User: What is the target, and what sort of site does it offer?

Advisor: It is a DUF2846 domain-containing protein from Pseudomonas, possibly just one domain of it. The site consists of beta strands and their adjoining loops.

User: Here is the target sequence: MKRTVGLLALIGALHGCASVPMGDQATDNEMKRFGTIPDMSRIYIYRNETMGAAIKMTVTIDGRVIGATAANTYLVADVPAGPHTIGSDAENLTMLKVNTLPGKNIYVWQEVKMGFGYARSQLHLVPEAEGKEGVLETKLASSL

The starting binder is this nanobody: EVQLVESGGGLVQAGGSLRLSCVASGITSSSYLMAWYRQPPGNERDWVATIAYGYTFYADSVKGRFTVSRDNAKNTLYLQMNSLEPEDTATYYCWDNRNQIWGQGTLVTVSS

Predicted structure:
Amino acid sequence: MKRTVGLLALIGALHGCASVPMGDQATDNEMKRFGTIPDMSRIYIYRNETMGAAIKMTVTIDGRVIGATAANTYLVADVPAGPHTIGSDAENLTMLKVNTLPGKNIYVWQEVKMGFGYARSQLHLVPEAEGKEGVLETKLASSL
Amino acid sequence: EVQLVESGGGLVQAGGSLRLSCVASGITSSSYLMAWYRQPPGNERDWVATIAYGYTFYADSVKGRFTVSRDNAKNTLYLQMNSLEPEDTATYYCWDNRNQIWGQGTLVTVSS
Repeated sequence: MKRTVGLLALIGALHGCASVPMGDQATDNEMKRFGTIPDMSRIYIYRNETMGAAIKMTVTIDGRVIGATAANTYLVADVPAGPHTIGSDAENLTMLKVNTLPGKNIYVWQEVKMGFGYARSQLHLVPEAEGKEGVLETKLASSL
Repeated sequence: EVQLVESGGGLVQAGGSLRLSCVASGITSSSYLMAWYRQPPGNERDWVATIAYGYTFYADSVKGRFTVSRDNAKNTLYLQMNSLEPEDTATYYCWDNRNQIWGQGTLVTVSS
């Protein structure tokens, strides 16, 4: 049966499209409870667009790579409260400075901007309700 | 195929210096974002330093002592480590973000 060849090609295309490691389902479920950590801040960085599927973008916090996102993925990191710089690396590095509070989660939307043959990102700190909705539309990518 | 090879590790006395190198082969350019990590014996891998588009970033534990740099003509990432302490003992790894690959690591042992 040679549908396997066609299926493998489709599977290969799907695997090649995302090209980011995915987090496990249990961790994705736990992060989507939006729990807080009393002495820390949890930062969610998400992409909820569908059109940038082939484009992966590296996310950094204070210069440390925490992972890469693809369309419909998010990353999460726990950091000490205080000032932090969130970076998004695609065709250029863009940065967003935030000041986090203990026991508070923040939500950062990684907007994908498309042009002729290129993609860039912009980072937005969004209100909690908007951020939770955006994260719920996505799936957890693996952290570095 | 891209490969990263670290070198320059070894045994050094506390207060001493070492320079690590990470040579990248099989790439045509330039990135972008490369980093140094280290894994102390029996512990998890820790971030040390990043160089990205001319910006440099350092973990608090190494700020002022370590300097990351690169030579794009040689496709080589460097980590200059000064004022070494026993707590700096670890296997040091190079990371190339574009290709999502690690090097093999180079061991640094700092004796008191």

How do they meet?

Advisor: Every structure and binding outcome here comes from computation, not measurement. With each chain numbered sequentially, the binder's Trp47, Thr50 and Phe57 gather around target Gly63. Binder Leu33 and Tyr53 meet target Asp89, while binder Tyr55, Trp95 and Asn97 touch target Met95, Leu144 and Thr58, respectively.

User: In the first round, is Leu33→Tyr in CDR1, together with Arg98→Gln in CDR3, expected to increase the binder's affinity?

Advisor: No; a large decrease is expected. Originally, Leu33 rests against target Asp89 and Arg98 only grazes target Lys56. The variant has no reliable placement on the target. Tyrosine may be too bulky at position 33, but this round cannot separate the two mutations.

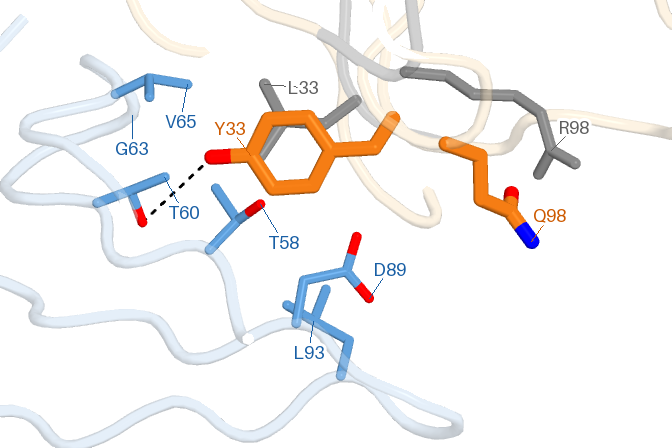
Leu33→Tyr and Arg98→Gln, with old side chains in gray, new ones in orange, and target residues including Thr58, Val65 and Asp89 in blue. These views use one predicted model apiece and draw its polar contacts as dashes; the text goes by what most predictions agree on, which may be fewer bonds.

User: What's the verdict on Asn97→His in CDR3?

Advisor: Unfavourable, with much weaker predicted binding. Asn97 sits against target Thr58 and hydrogen-bonds to it, whereas the histidine variant cannot be positioned with confidence. A ring may be unable to reproduce the small amide's bonding geometry.

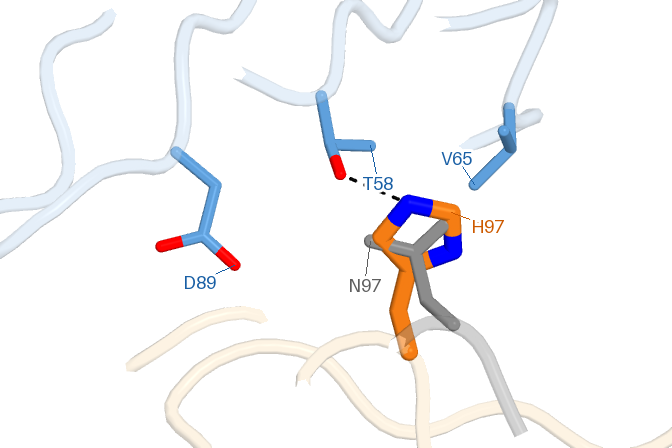
Asn97→His beside target Thr58, Val65 and Asp89.

User: Is the variant with Asn97→Tyr and Arg98→Tyr an improvement or a regression over the running best?

Advisor: A large predicted regression. It replaces both the hydrogen-bond partner of target Thr58 and the arginine brushing target Lys56, and no dependable complex emerges. Two adjacent aromatic rings might crowd CDR3, though neither can be blamed individually from this result.

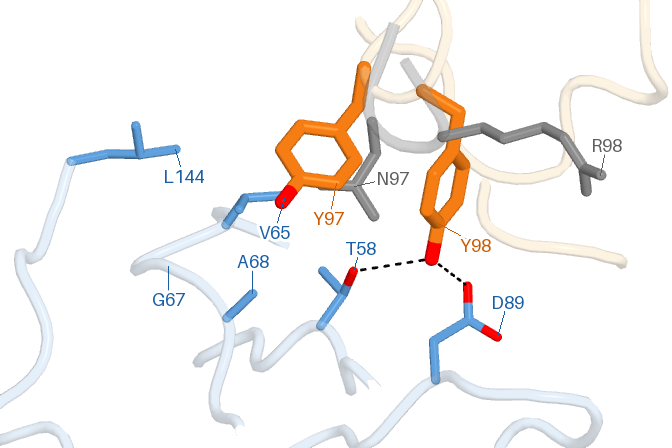
Asn97→Tyr and Arg98→Tyr with target residues including Thr58, Val65, Asp89 and Leu144.

User: Is Phe57→Tyr in CDR2 expected to increase affinity?

Advisor: No; a decrease is expected. Both rings lie against target Asp62 and Gly63, so the contacts don't explain the loss. Possibly the added hydroxyl sheds water without finding a good partner.

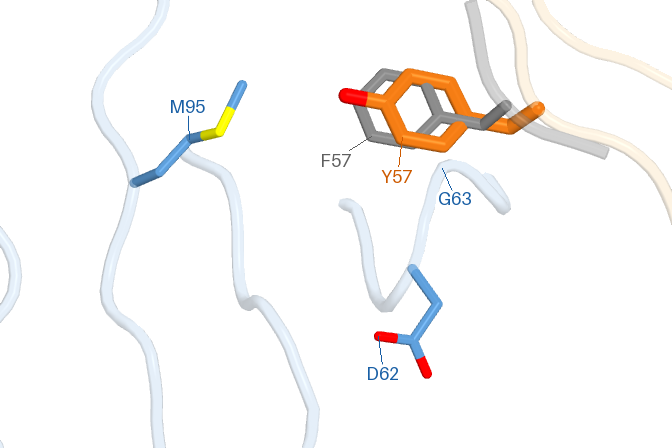
Phe57→Tyr with target Asp62, Gly63 and Met95.

User: What's the verdict on Leu33→Ser?

Advisor: Unfavourable: modelled binding falls sharply. Leucine covers target Asp89, but with serine the binder's placement becomes uncertain. Although serine could in principle hydrogen-bond to an aspartate, it probably leaves too much space unfilled.

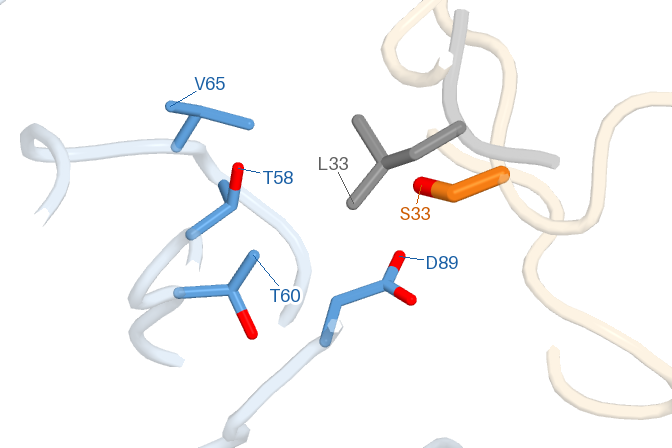
Leu33→Ser with target Thr58, Thr60, Val65 and Asp89.

User: Is Leu33→Ile an improvement or a regression?

Advisor: Neither; it is predicted to perform about on par. Isoleucine touches target Asp89 as leucine does, suggesting that a medium-sized aliphatic side chain matters more than its exact branching. The running best keeps leucine.

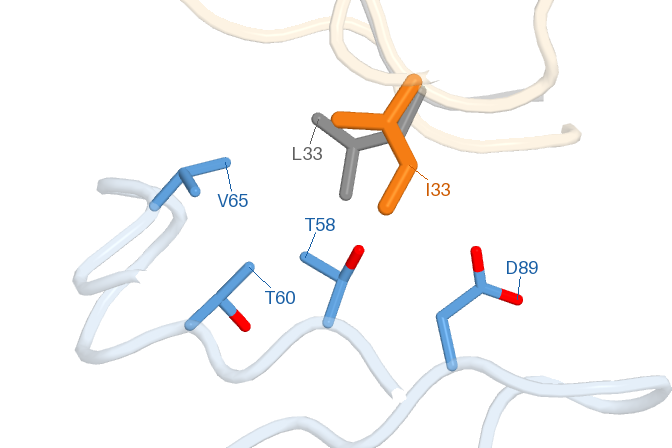
Leu33→Ile with target Thr58, Thr60, Val65 and Asp89.

User: Should we expect Thr50→Asn in CDR2 to raise affinity?

Advisor: No; a steep drop is expected. Thr50 nestles against target Gly63 and hydrogen-bonds to its backbone, while asparagine yields no trustworthy arrangement. Glycine allows a close approach, and the longer amide may not fit where threonine's hydroxyl does.

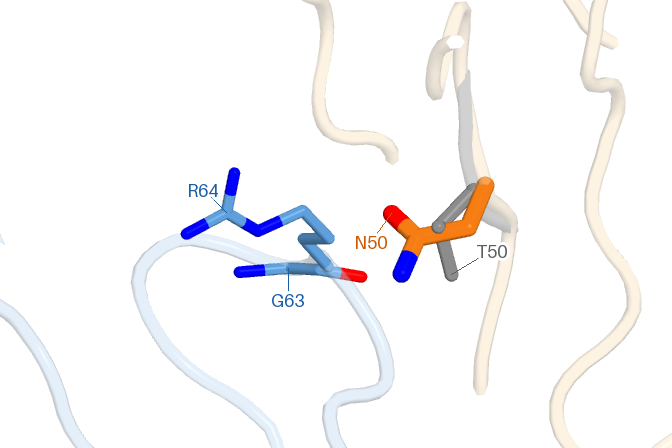
Thr50→Asn, with the variant overlaid on the earlier design's pose, beside target Gly63 and Arg64.

User: What's the verdict on Phe57→His?

Advisor: Unfavourable, with far weaker computed binding. Phenylalanine leans on target Asp62 and Gly63; histidine leaves the binding geometry unresolved. Taken with the tyrosine result, this suggests that a more polar ring suits the spot poorly.

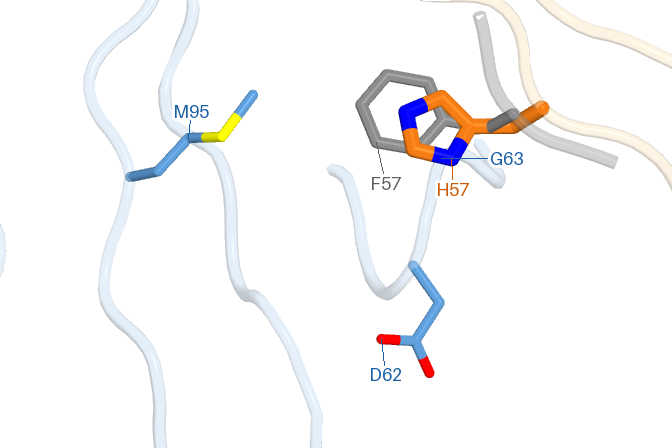
Phe57→His with target Asp62, Gly63 and Met95.

User: Does Arg98→Ser improve on the running best or fall behind it?

Advisor: Neither; predicted binding is about the same. Arginine only skims target Lys56, and serine makes no consistent contact, so this position seems peripheral. That points toward positions 33 and 97 in the earlier paired losses, although those rounds used other replacements for Arg98. The starting design remains the running best.

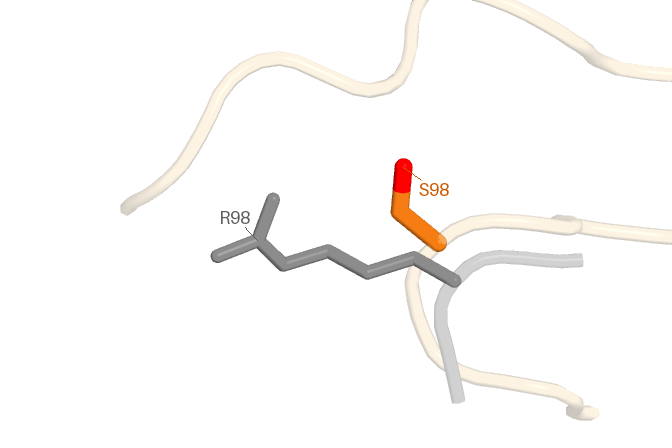
Arg98→Ser, with no target residue near enough to be drawn.

User: Is Tyr55→Glu in CDR2 expected to increase affinity?

Advisor: Yes, an increase is expected. Glutamate retains tyrosine's contact with target Met95 and adds a salt bridge to target Lys97.

The binder also shifts. Its Tyr32 and Leu33 now touch target Leu93, and its Tyr53 leaves target Asp89 to hydrogen-bond with the backbone of that same leucine. Binder Trp95 loses contact with target Leu144. The charge pairing plausibly drives the gain, though the shift may contribute. Glu55 is carried forward.

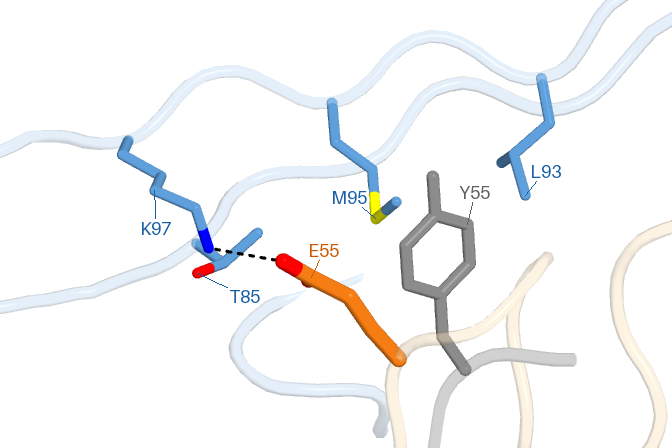
Tyr55→Glu with target Thr85, Leu93, Met95 and Lys97.

User: What's the verdict on Tyr53→Gln, also in CDR2?

Advisor: Favourable: predicted binding improves. Glutamine stays against target Leu93 but lacks tyrosine's hydrogen bond to its backbone, and binder Leu33 loses touch with that residue too. These losses don't account for the gain; perhaps a slimmer, flexible side chain is easier to accommodate. Gln53 joins Glu55 in the running best.

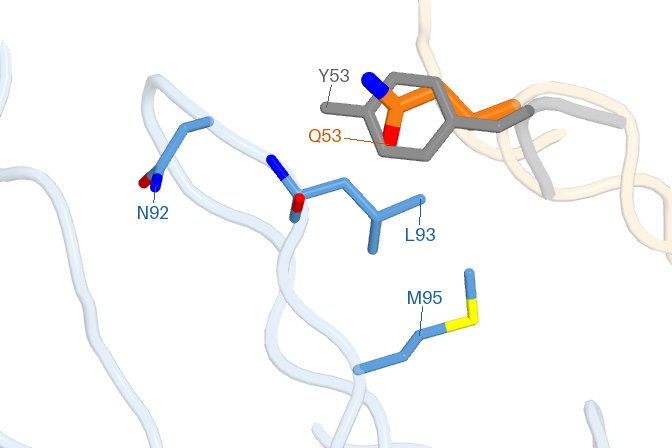
Tyr53→Gln with target Asn92, Leu93 and Met95.

User: Is the variant with Tyr32→Arg in CDR1 and Ala52→Met in CDR2 an improvement or a regression?

Advisor: A predicted improvement. Tyr32 contacts target Asn92 and Leu93; arginine keeps the latter contact and hydrogen-bonds to the backbone of target Glu91. Ala52 scarcely reaches target Leu93 and Met95, whereas methionine settles against both and against target Thr60. Binder Leu33 also picks up contact with target Asp89.

Methionine plausibly fills a largely hydrophobic gap while arginine secures the neighbouring loop, but their contributions cannot be separated. Both mutations are kept.

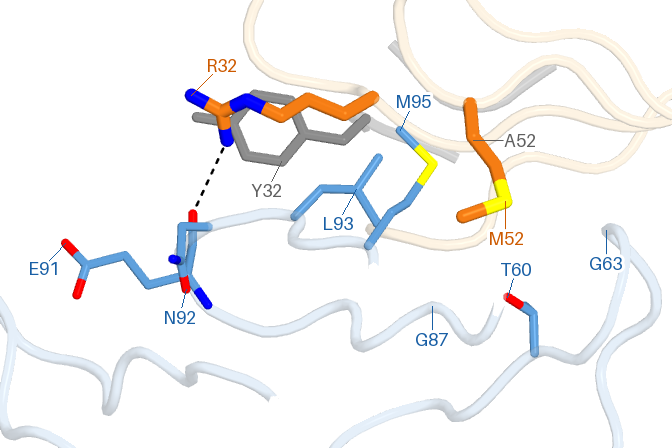
Tyr32→Arg and Ala52→Met with target residues including Thr60, Glu91, Asn92, Leu93 and Met95.

User: Is Phe57→Leu expected to strengthen binding?

Advisor: No; it is expected to weaken it greatly. In the running best, Phe57 spans target Asp62, Gly63 and Thr85, while the leucine variant finds no convincing fit. Hydrophobicity alone appears insufficient, and the broad, flat ring probably matters.

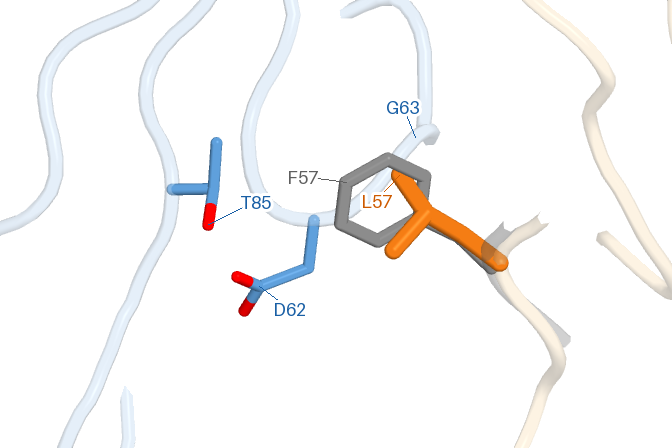
Phe57→Leu with target Asp62, Gly63 and Thr85.

User: And the verdict on Phe57→Arg?

Advisor: Unfavourable, with much weaker binding predicted. Arginine still touches target Asp62 and Gly63 but loses target Thr85. Elsewhere, binder Arg32 gains a salt bridge to target Asp89 and a hydrogen bond to the backbone of target Ala90, and binder Tyr37 bonds to the backbone of target Val65.

Meanwhile, binder Arg32, Leu33 and Glu55 lose their packing against target Leu93, Asp89 and Met95, respectively. The new polar links apparently cannot make up for the looser fit, and Phe57 stays.

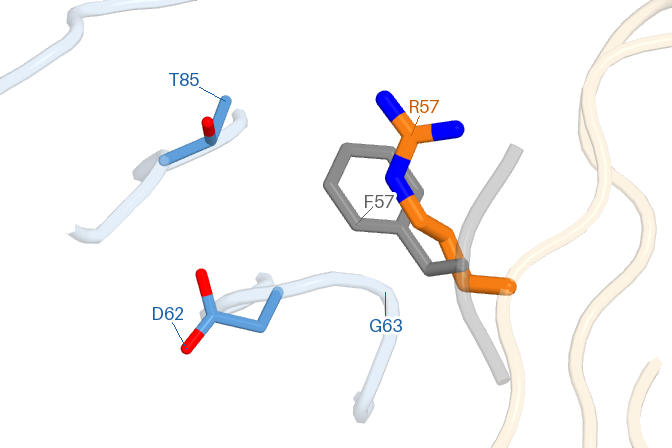
Phe57→Arg with target Asp62, Gly63 and Thr85.

User: Is Asn97→Tyr alone an improvement or a regression over the running best?

Advisor: A large regression in modelled binding. Asn97 by now hydrogen-bonds to target Thr58 and Asp89. Tyrosine gives up those bonds and lies against target Val65 instead. Binder Gln53 gains a hydrogen bond to the backbone of target Leu93, seemingly too little to compensate. As with histidine, a ring appears to be a poor substitute for the compact amide, and the mutation is dropped.

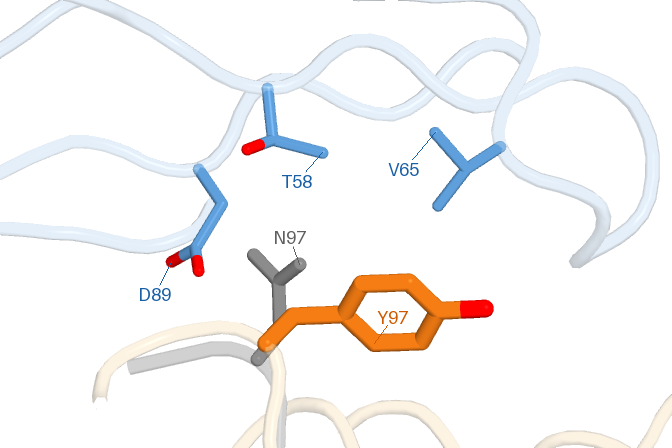
Asn97→Tyr with target Thr58, Val65 and Asp89.

User: Which design is best overall?

Advisor: The one carrying Tyr32→Arg, Ala52→Met, Tyr53→Gln and Tyr55→Glu. It is predicted to bind far better than the start, with a confidently modelled interface.

Its sequence is: EVQLVESGGGLVQAGGSLRLSCVASGITSSSRLMAWYRQPPGNERDWVATIMQGETFYADSVKGRFTVSRDNAKNTLYLQMNSLEPEDTATYYCWDNRNQIWGQGTLVTVSS

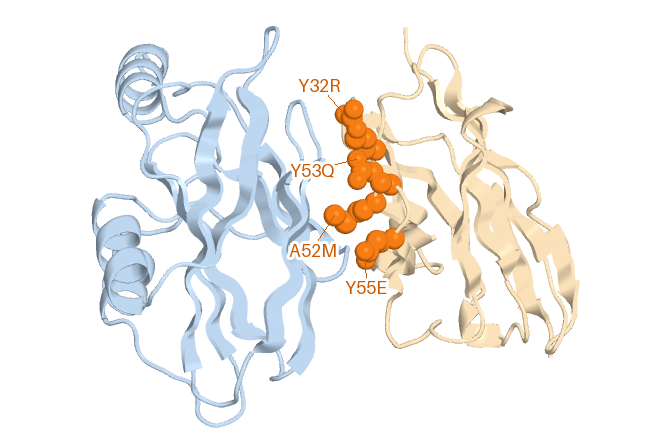
The whole final complex, with the target in pale blue, the binder in pale orange, and side chains that differ from the start as orange spheres.

User: What does this target want from a binder?

Advisor: The predictions favour a close fit around the target's Gly63 loop, supplied by the binder's small Thr50 hydroxyl, its flat, nonpolar Phe57 ring and its framework Trp47, whose tolerance for change is untested. They also favour the compact amide of binder Asn97 facing target Thr58 and Asp89, and leucine or isoleucine at binder position 33.

The predicted gains lie along the target strand bearing Leu93, Met95 and Lys97. There the binder benefits from an acidic residue at 55 to pair with the lysine, glutamine at 53, and the combination of a space-filling methionine at 52 with an arginine at 32 that reaches the loop backbone.

On the binder, the predictions argue against rings at 97, asparagine at 50, serine and probably tyrosine at 33, and polar or nonaromatic replacements at 57. They also caution against trading close packing for extra polar contacts.